# Reshaping a nanobody against an EthD domain-containing protein

Our target was an EthD domain-containing protein from Streptomyces brasiliensis.

Target sequence: MHIGSACELLVIFARAAEGRREEFVSWYDTVHVPEILAAFPELTEAVRYDLSDIQPHSEANPFGELAEGRPFDSVAVYRVHGSAREVWARIRTCELTRSDAFDYSNLGVLFATA

Starting nanobody, numbered sequentially along the chain: QVQLQESGGGLVQAGGSLRLSCAVSGSISTFSVQGWYRQAPGKQREFVASITDKGDTTYRDSVKGRFTISRDNAKNTVYLQMNSLKPEDTAVYYCNAWNNAKLSGARFKLYWGQGTQVTVSS

In silico complex, binder last:
């Protein structure tokens, strides 16, 4: 029996509104991620990466279609104590602080299990 | 070790004011972001306000214009001035702090206080 936490991952690919990448990243890091961690205690850890402006072409990149039109700017990885699917459902319905610098219409969401 | 201690909570009549304080001590006493959150019984902890080391502030819409976050760097203390208090502001208020060094791949590490009760009677 493992003593360590059984965990899943919630992976969020996000994109800034056009021309507002710096504002998006600042808000995302100073308001958005902390707010999510505060509201959902089953999320035990978060790491966010800037995504490279240079990505494989869609033929070589199985995730190319997730970023309809423009590549994603960011990926956030949350460690979930429990179900990533269930916490995502709760996040989607939660009232969170909004930013005009965030393109809410183009998210990539993945669940990973142990 | 990092320790955050809230103070200034209490019972107040609707329309009244309170000023919360959050003193930071320990091995890290300066943070790029500090903020206030609150939690009412049976609800999730929710964002109230934040302030960055550059002085940029963000507020939850329902408190904008009534609450003011400020920072005294000499005292390593963050304040929340709460005016025009309403019964729906009743909650335990928590301060937090963390460093956002704008480092891709850095782990978010939030530090929390123990909380201070604010009760607004109608």
């Amino acid at each position: 029996m493992h003593i360590g936490s059984a965990c899943e991952l919630l992976v969020i690919f996000a994109r800034a509104a056009e021309g507002r990448r710096e504002e998006f990243v600042s808000w995302y890091d100073t308001v958005h991620v902390p707010e999510i961690l505060a509201a959902f205690p089953e999320l035990t850890e978060a790491v966010r990466y800037d995504l490279s402006d240079i990505q494989p072409h869609s033929e070589a990149n199985p995730f190319g279609e997730l970023a309809e039109g423009r590549p994603f700017d960011s990926v956030a990885v949350y460690r979930v104590h429990g179900s990533a699917r269930e916490v995502w459902a709760r996040i989607r319905t939660c009232e969170l602080t909004r930013s005009d610098a965030f393109d809410y219409s183009n998210l990539g969401v993945l669940f990973a299990t142990a | 070790q990092v320790q955050l201690q809230e103070s200034g909570g209490g019972l107040v009549q609707a329309g009244g004011s309170l000023r919360l304080s959050c003193a930071v001590s320990g091995s890290i006493s300066t943070f790029s972001v500090q903020g206030w959150y609150r939690q009412a019984p049976g609800k999730q902890r929710e964002f109230v306000a934040s302030i960055t080391d550059k002085g940029d502030t963000t507020y939850r819409d329902s408190v904008k214009g009534r609450f003011t976050i400020s920072r005294d760097n000499a005292k390593n203390t963050v304040y929340l001035q709460m005016n025009s208090l309403k019964p729906e502001d009743t909650a335990v208020y928590y301060c937090n702090a963390w460093n956002n060094a704008k480092l891709s791949g850095a782990r978010f590490k939030l530090y929390w206080g123990q909380g201070t009760q604010v009760t607004v009677s109608s």

Every structure and binding effect here came from computation, and none is an experimental result.

## 1. V33Y and F108W

We began with V33Y in the nanobody's CDR1 and F108W in CDR3, and predicted affinity decreased sharply. Nanobody V33 had rested on target T30. F108 had lain against target D29, V33, P34 and A46, with a backbone hydrogen bond to A46. The larger side chains may have crowded the interface, but the variant could not be placed reliably, and neither swap could be blamed alone. The starting design remained the current lead.

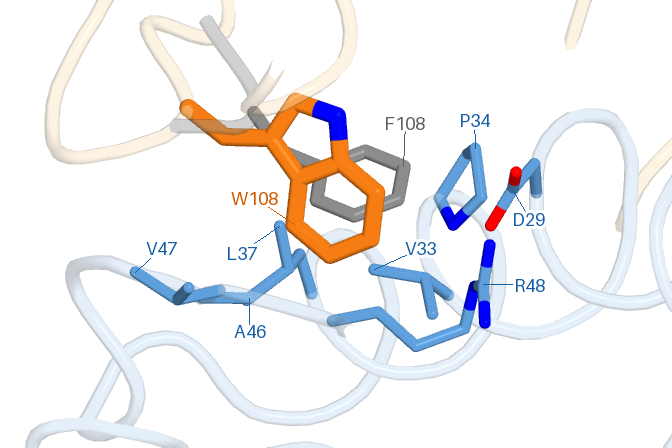
F108W near target D29, V33, P34 and A46, with the old side chain gray, the new one orange and target residues blue. Dashes in these pictures mark polar contacts in a single prediction; some don't hold up in repeat predictions, and the text doesn't count them.

## 2. S50G

With S50G in CDR2, predicted affinity decreased. The serine had only grazed target T30 and V31, and glycine grazed just T30. Yet the whole pose moved. Nanobody T58 gained a hydrogen bond to target T30, while framework Y37 and R45 lost their hold on target A38. The serine may therefore have helped position its neighbors, and it stayed.

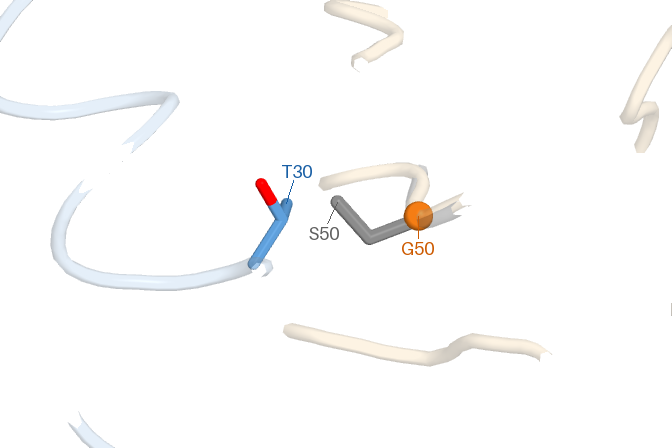
S50G beside target T30, with the old nanobody laid onto the new pose.

## 3. F108L

Putting leucine at CDR3 position 108 decreased predicted affinity. It preserved the backbone bond to target A46 and touched target V33, P34 and L37, but no longer packed against D29 or A46. A flat ring probably bridged this stretch of helix and strand better than a shorter, branched side chain. Phenylalanine was retained.

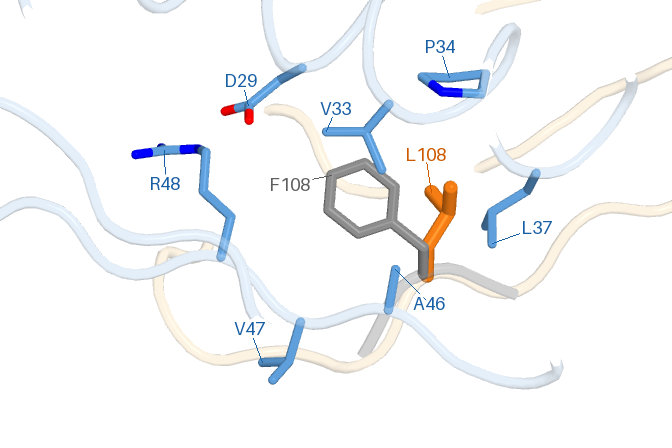
F108L among target D29, V33, P34, L37 and A46.

## 4. K102R and L110M

Next came two CDR3 swaps, K102R and L110M, and predicted affinity increased. K102 had found no lasting partner, whereas R102 leaned on target S26 and formed a hydrogen bond with D29 involving backbone atoms. M110 covered target P34 and L37, just as leucine had. Elsewhere, nanobody T52 reached target T30, and Y37 lost target E35.

The new anchor on the helix made R102 a plausible source of the gain, although neither swap was tested alone. Both went forward into the current lead.

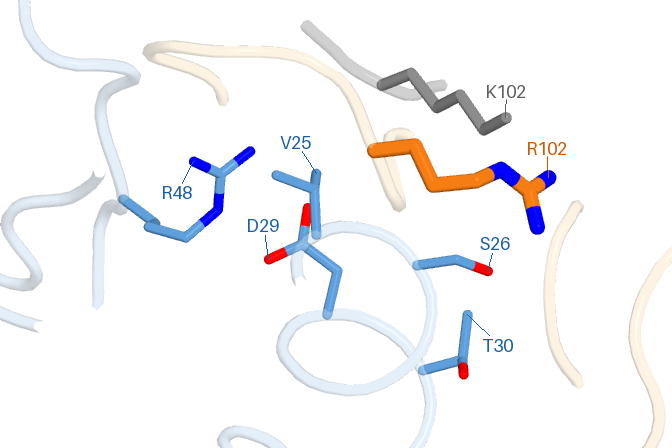
K102R near target S26, D29 and R48.

## 5. A106V and F108Y

Pairing A106V with F108Y in CDR3 brought a large decrease in predicted affinity. A106 had merely brushed the target strand, while valine packed against target D29 and made a backbone bond to R48. Y108 hydrogen-bonded to target D29 but lost the backbone bond to A46.

Nanobody R102 also traded its earlier helix contacts for a salt bridge with target D29, ending up near the positive charge of target R48. The added bulk may have pushed the loop out of position. Neither swap was kept.

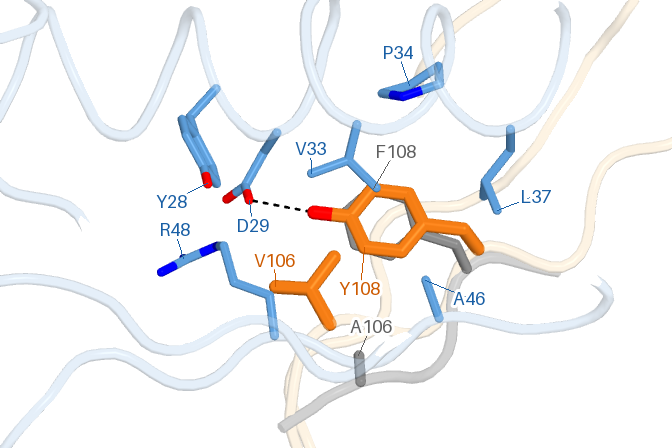
F108Y and A106V near target D29, V33, A46 and R48.

## 6. S104R and F108Y

When S104R accompanied F108Y in CDR3, predicted affinity decreased steeply. S104 had hydrogen-bonded to the backbone of target D50. Arginine replaced that bond with a salt bridge to D50, but came close to target R48, so repulsion may have offset the attraction. Y108 bonded to target D29 and preserved the backbone link to A46, while nanobody R102 lost both its helix contacts. The current lead stood.

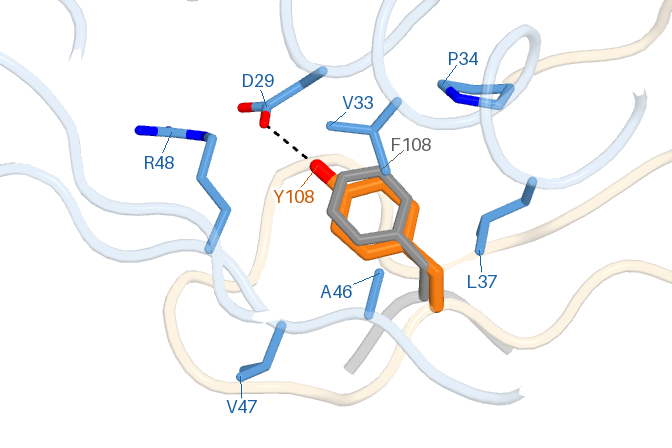
F108Y among target D29, V33, P34, L37 and A46.

## 7. S104K and F108M

The CDR3 pair S104K and F108M decreased predicted affinity by a wide margin. These swaps removed both the serine that bonded to target D50 and the ring that spanned target V33 and A46. No trustworthy pose emerged, so we could not say what the new side chains touched or which mattered more. Both were dropped.

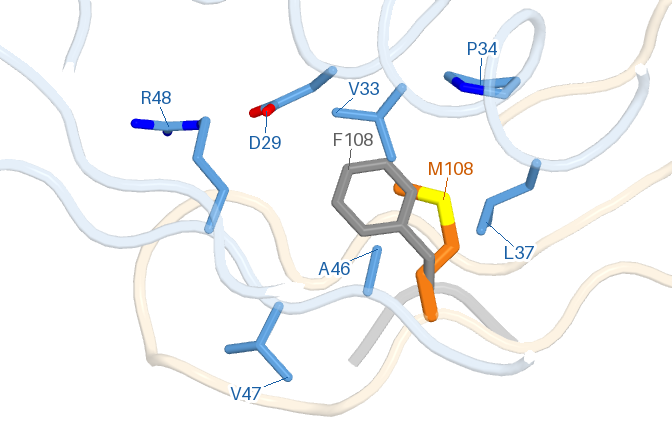
F108M near target D29, V33, P34 and A46.

## 8. F108Y

On its own, F108Y decreased predicted affinity. Tyrosine retained all of phenylalanine's contacts, added packing against target V47 and hydrogen-bonded to target D29, so the contacts did not explain the loss. One possibility was that the hydroxyl cost more to pull out of water than its new bond repaid.

F108 stayed. This loss was smaller than in variants 5 and 6, suggesting that A106V and S104R had each added a penalty there.

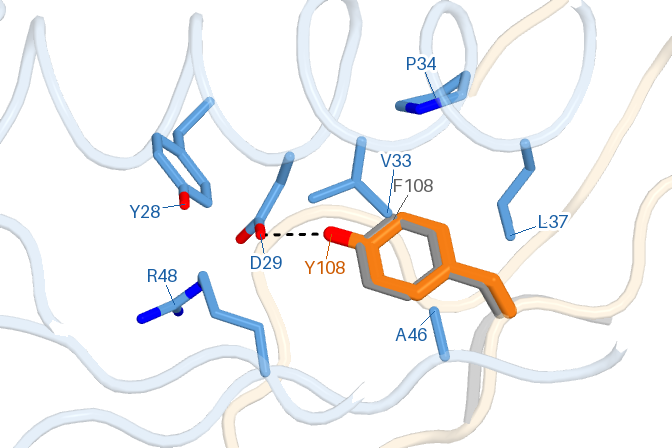
F108Y near target Y28, D29, V33 and A46.

## 9. S32D

After S32D in CDR1, predicted affinity decreased sharply. Neither serine nor aspartate touched the target consistently, but CDR3 suffered. R102 let go of target S26 and D29, and S104 lost its bond to target D50. The added negative charge may have disturbed that loop indirectly, and the swap was discarded.

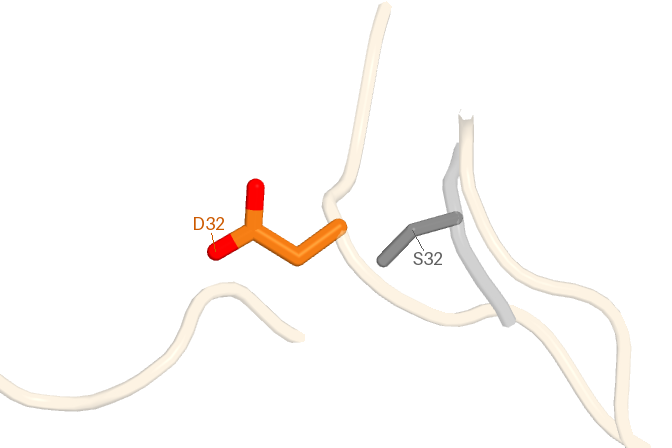
S32D, with no target residue close enough to draw.

## 10. R107N and F108R

Moving the arginine along CDR3 with R107N and F108R produced a large decrease in predicted affinity. R107 had rested against target E45. Asparagine hydrogen-bonded to that residue and touched V47. R108 formed a salt bridge with target D29, but gave up the packing on V33, P34, L37 and A46, along with the backbone bond. One charge pair was probably poor compensation, though the two swaps could not be separated. The current lead was unchanged.

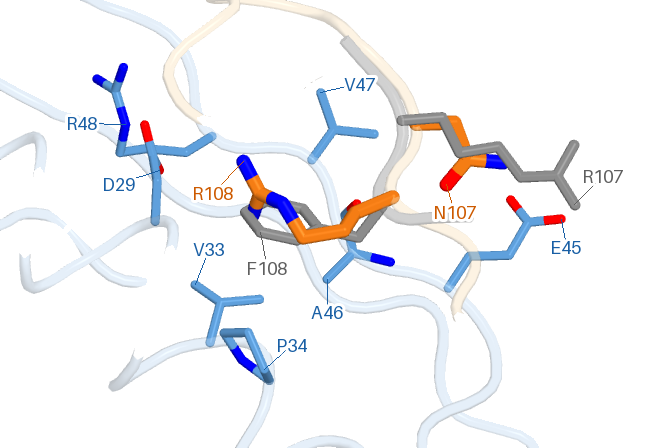
F108R and R107N near target D29, V33, E45 and V47.

## 11. W98L

Replacing CDR3 W98 with leucine increased predicted affinity. Tryptophan had touched target T30 and P34, and leucine touched only P34. Around it, nanobody A101 reached target D29, while F108 moved off target P34 and L37 and onto strand residues V47 and R48.

Removing bulk apparently let the loop settle more comfortably, with a nonpolar contact still covering the proline. W98L joined K102R and L110M in the current lead.

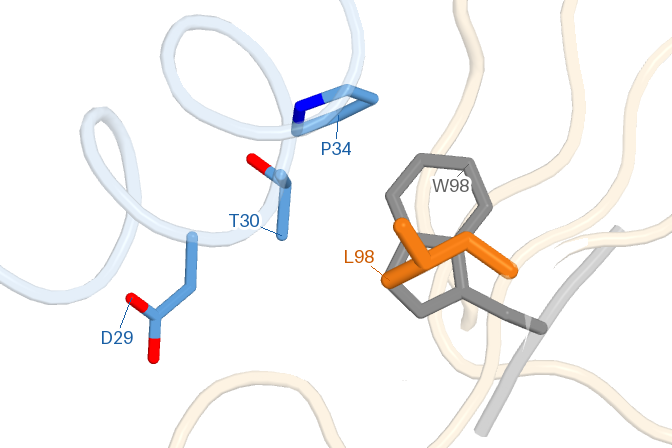
W98L beside target D29, T30 and P34.

## 12. F108H

With histidine at CDR3 position 108, predicted affinity decreased. H108 hydrogen-bonded to both the side chain and backbone of target D29, and held on to V33 and the backbone bond with A46. However, it lost phenylalanine's packing along target A46, V47 and R48. As with tyrosine, polar bonds seemed unable to match a wholly nonpolar ring, so F108 remained.

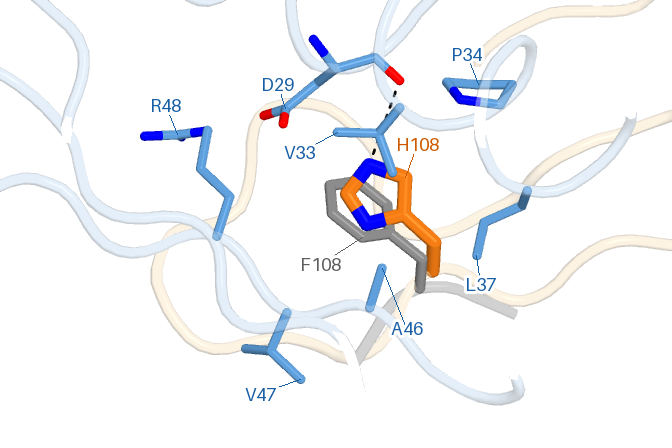
F108H near target D29, V33, A46, V47 and R48.

## 13. N100I

The CDR3 swap N100I left predicted affinity about the same. Asparagine had made no persistent contact, and isoleucine packed against target D29. Meanwhile, nanobody A101 lost D29, and R102 left target S26, forming a salt bridge with D29 near the like-charged target R48. Gains and losses seemed to cancel, and the swap was not adopted.

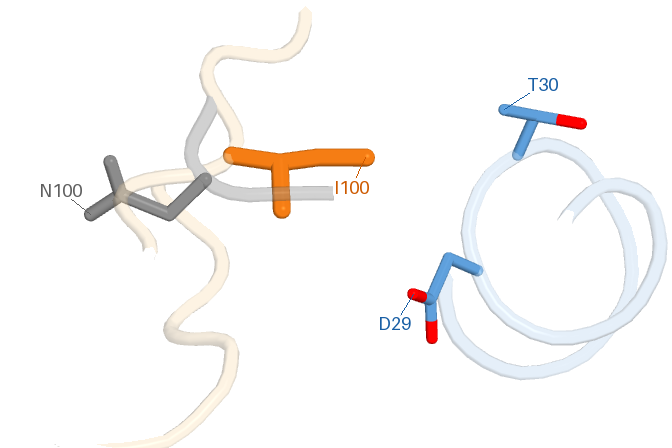
N100I beside target D29 and T30.

## 14. T52S

Predicted affinity hardly moved with T52S in CDR2. Threonine had touched target T30, while serine, one methyl group smaller, made no regular contact. That touch apparently contributed little. The current lead kept T52.

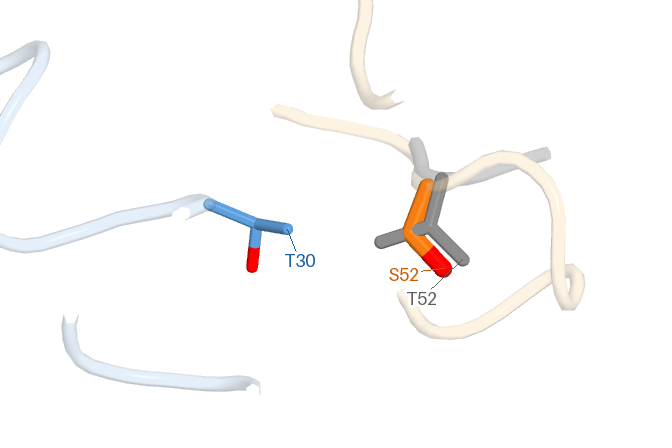
T52S beside target T30.

## 15. I28T

In CDR1, I28T made no appreciable difference to predicted affinity. Neither side chain engaged the target steadily, which probably explained why a more polar residue was tolerated. The swap was not carried forward.

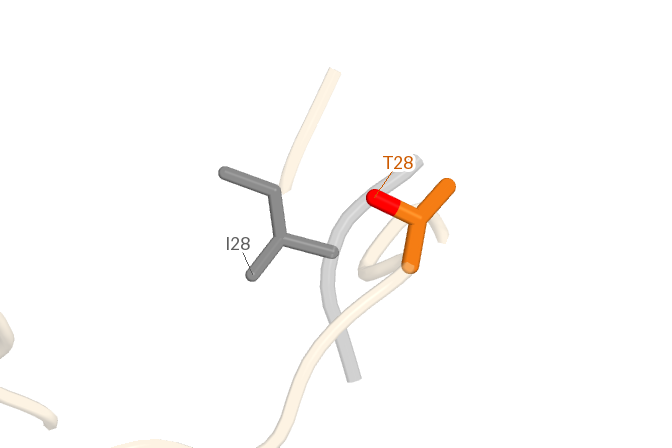
I28T, with no target residue near enough to show.

## 16. L98M

With L98M in CDR3, predicted affinity held roughly level. Methionine packed against target P34 as leucine had, although nanobody R107 lost its packing on target E45. Either medium-sized nonpolar side chain appeared adequate here, and leucine stayed.

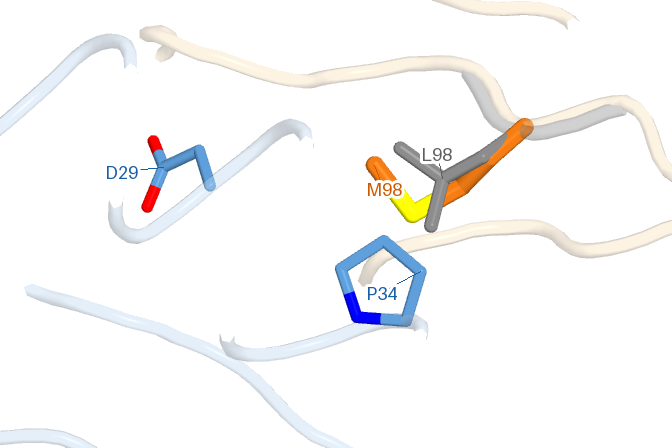
L98M beside target D29 and P34.

## 17. L98D and F108N

Combining L98D and F108N in CDR3 greatly decreased predicted affinity. Aspartate scarcely reached target P34, and asparagine held none of phenylalanine's contacts. Nanobody A101 and R102 also came away from the target helix. Making both side chains polar probably undid the loop's nonpolar support, though their separate costs were unknown. Neither was kept.

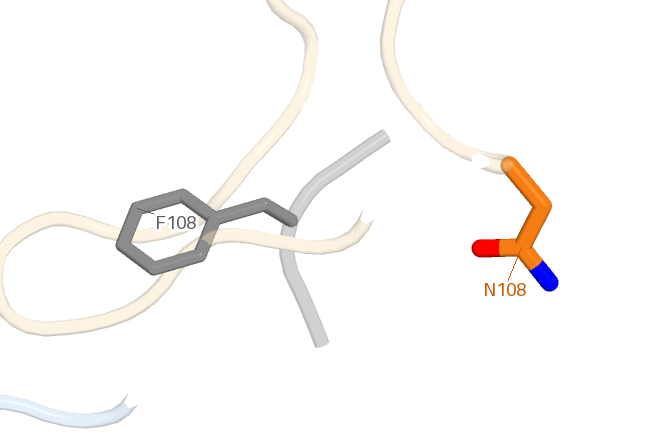
F108N, with the old nanobody laid onto the new pose and no target residue close enough to draw.

## What this target wanted from a binder

The best design was variant 11, carrying W98L, K102R and L110M, with a confidently modelled interface and a large increase in predicted affinity over the start.

Final nanobody: QVQLQESGGGLVQAGGSLRLSCAVSGSISTFSVQGWYRQAPGKQREFVASITDKGDTTYRDSVKGRFTISRDNAKNTVYLQMNSLKPEDTAVYYCNALNNARLSGARFKMYWGQGTQVTVSS

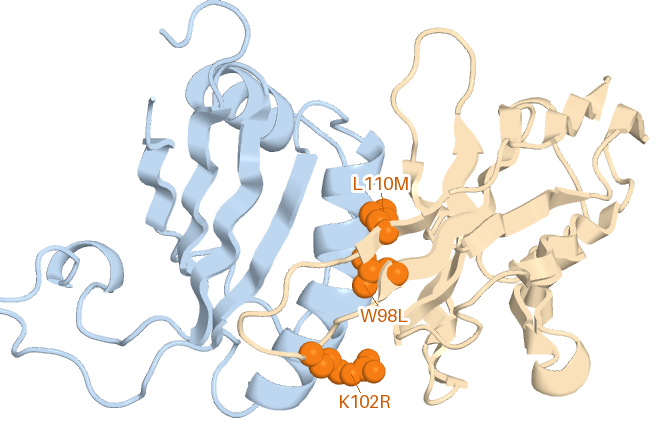
The final complex, with the target pale blue, the nanobody pale orange and side chains that differ from the start as orange spheres.

The predictions favored a CDR3 that bridged the target's helix and strand. At its center they preferred phenylalanine at 108, against target D29, V33 and A46 through R48. Every variant that replaced it fared worse. Position 98 suited leucine or methionine over target P34. R102 on target S26 and D29, and M110 on target P34 and L37, were favored as a pair.

Along the strand, nanobody G105 and F108 made backbone bonds to target R48 and A46, small polar S104 bonded to target D50, and R107 formed a salt bridge with target E45. Framework Y37, Q44, R45, F47 and W112 covered the target from V31 to F40, though none was varied.

The predictions argued against tryptophan at nanobody position 98, glycine at 50 and aspartate at 32, and less directly against valine at 106 or a long positive side chain at 104. Above all, they discouraged giving up the nonpolar ring at 108 for a hydrogen bond or salt bridge to target D29.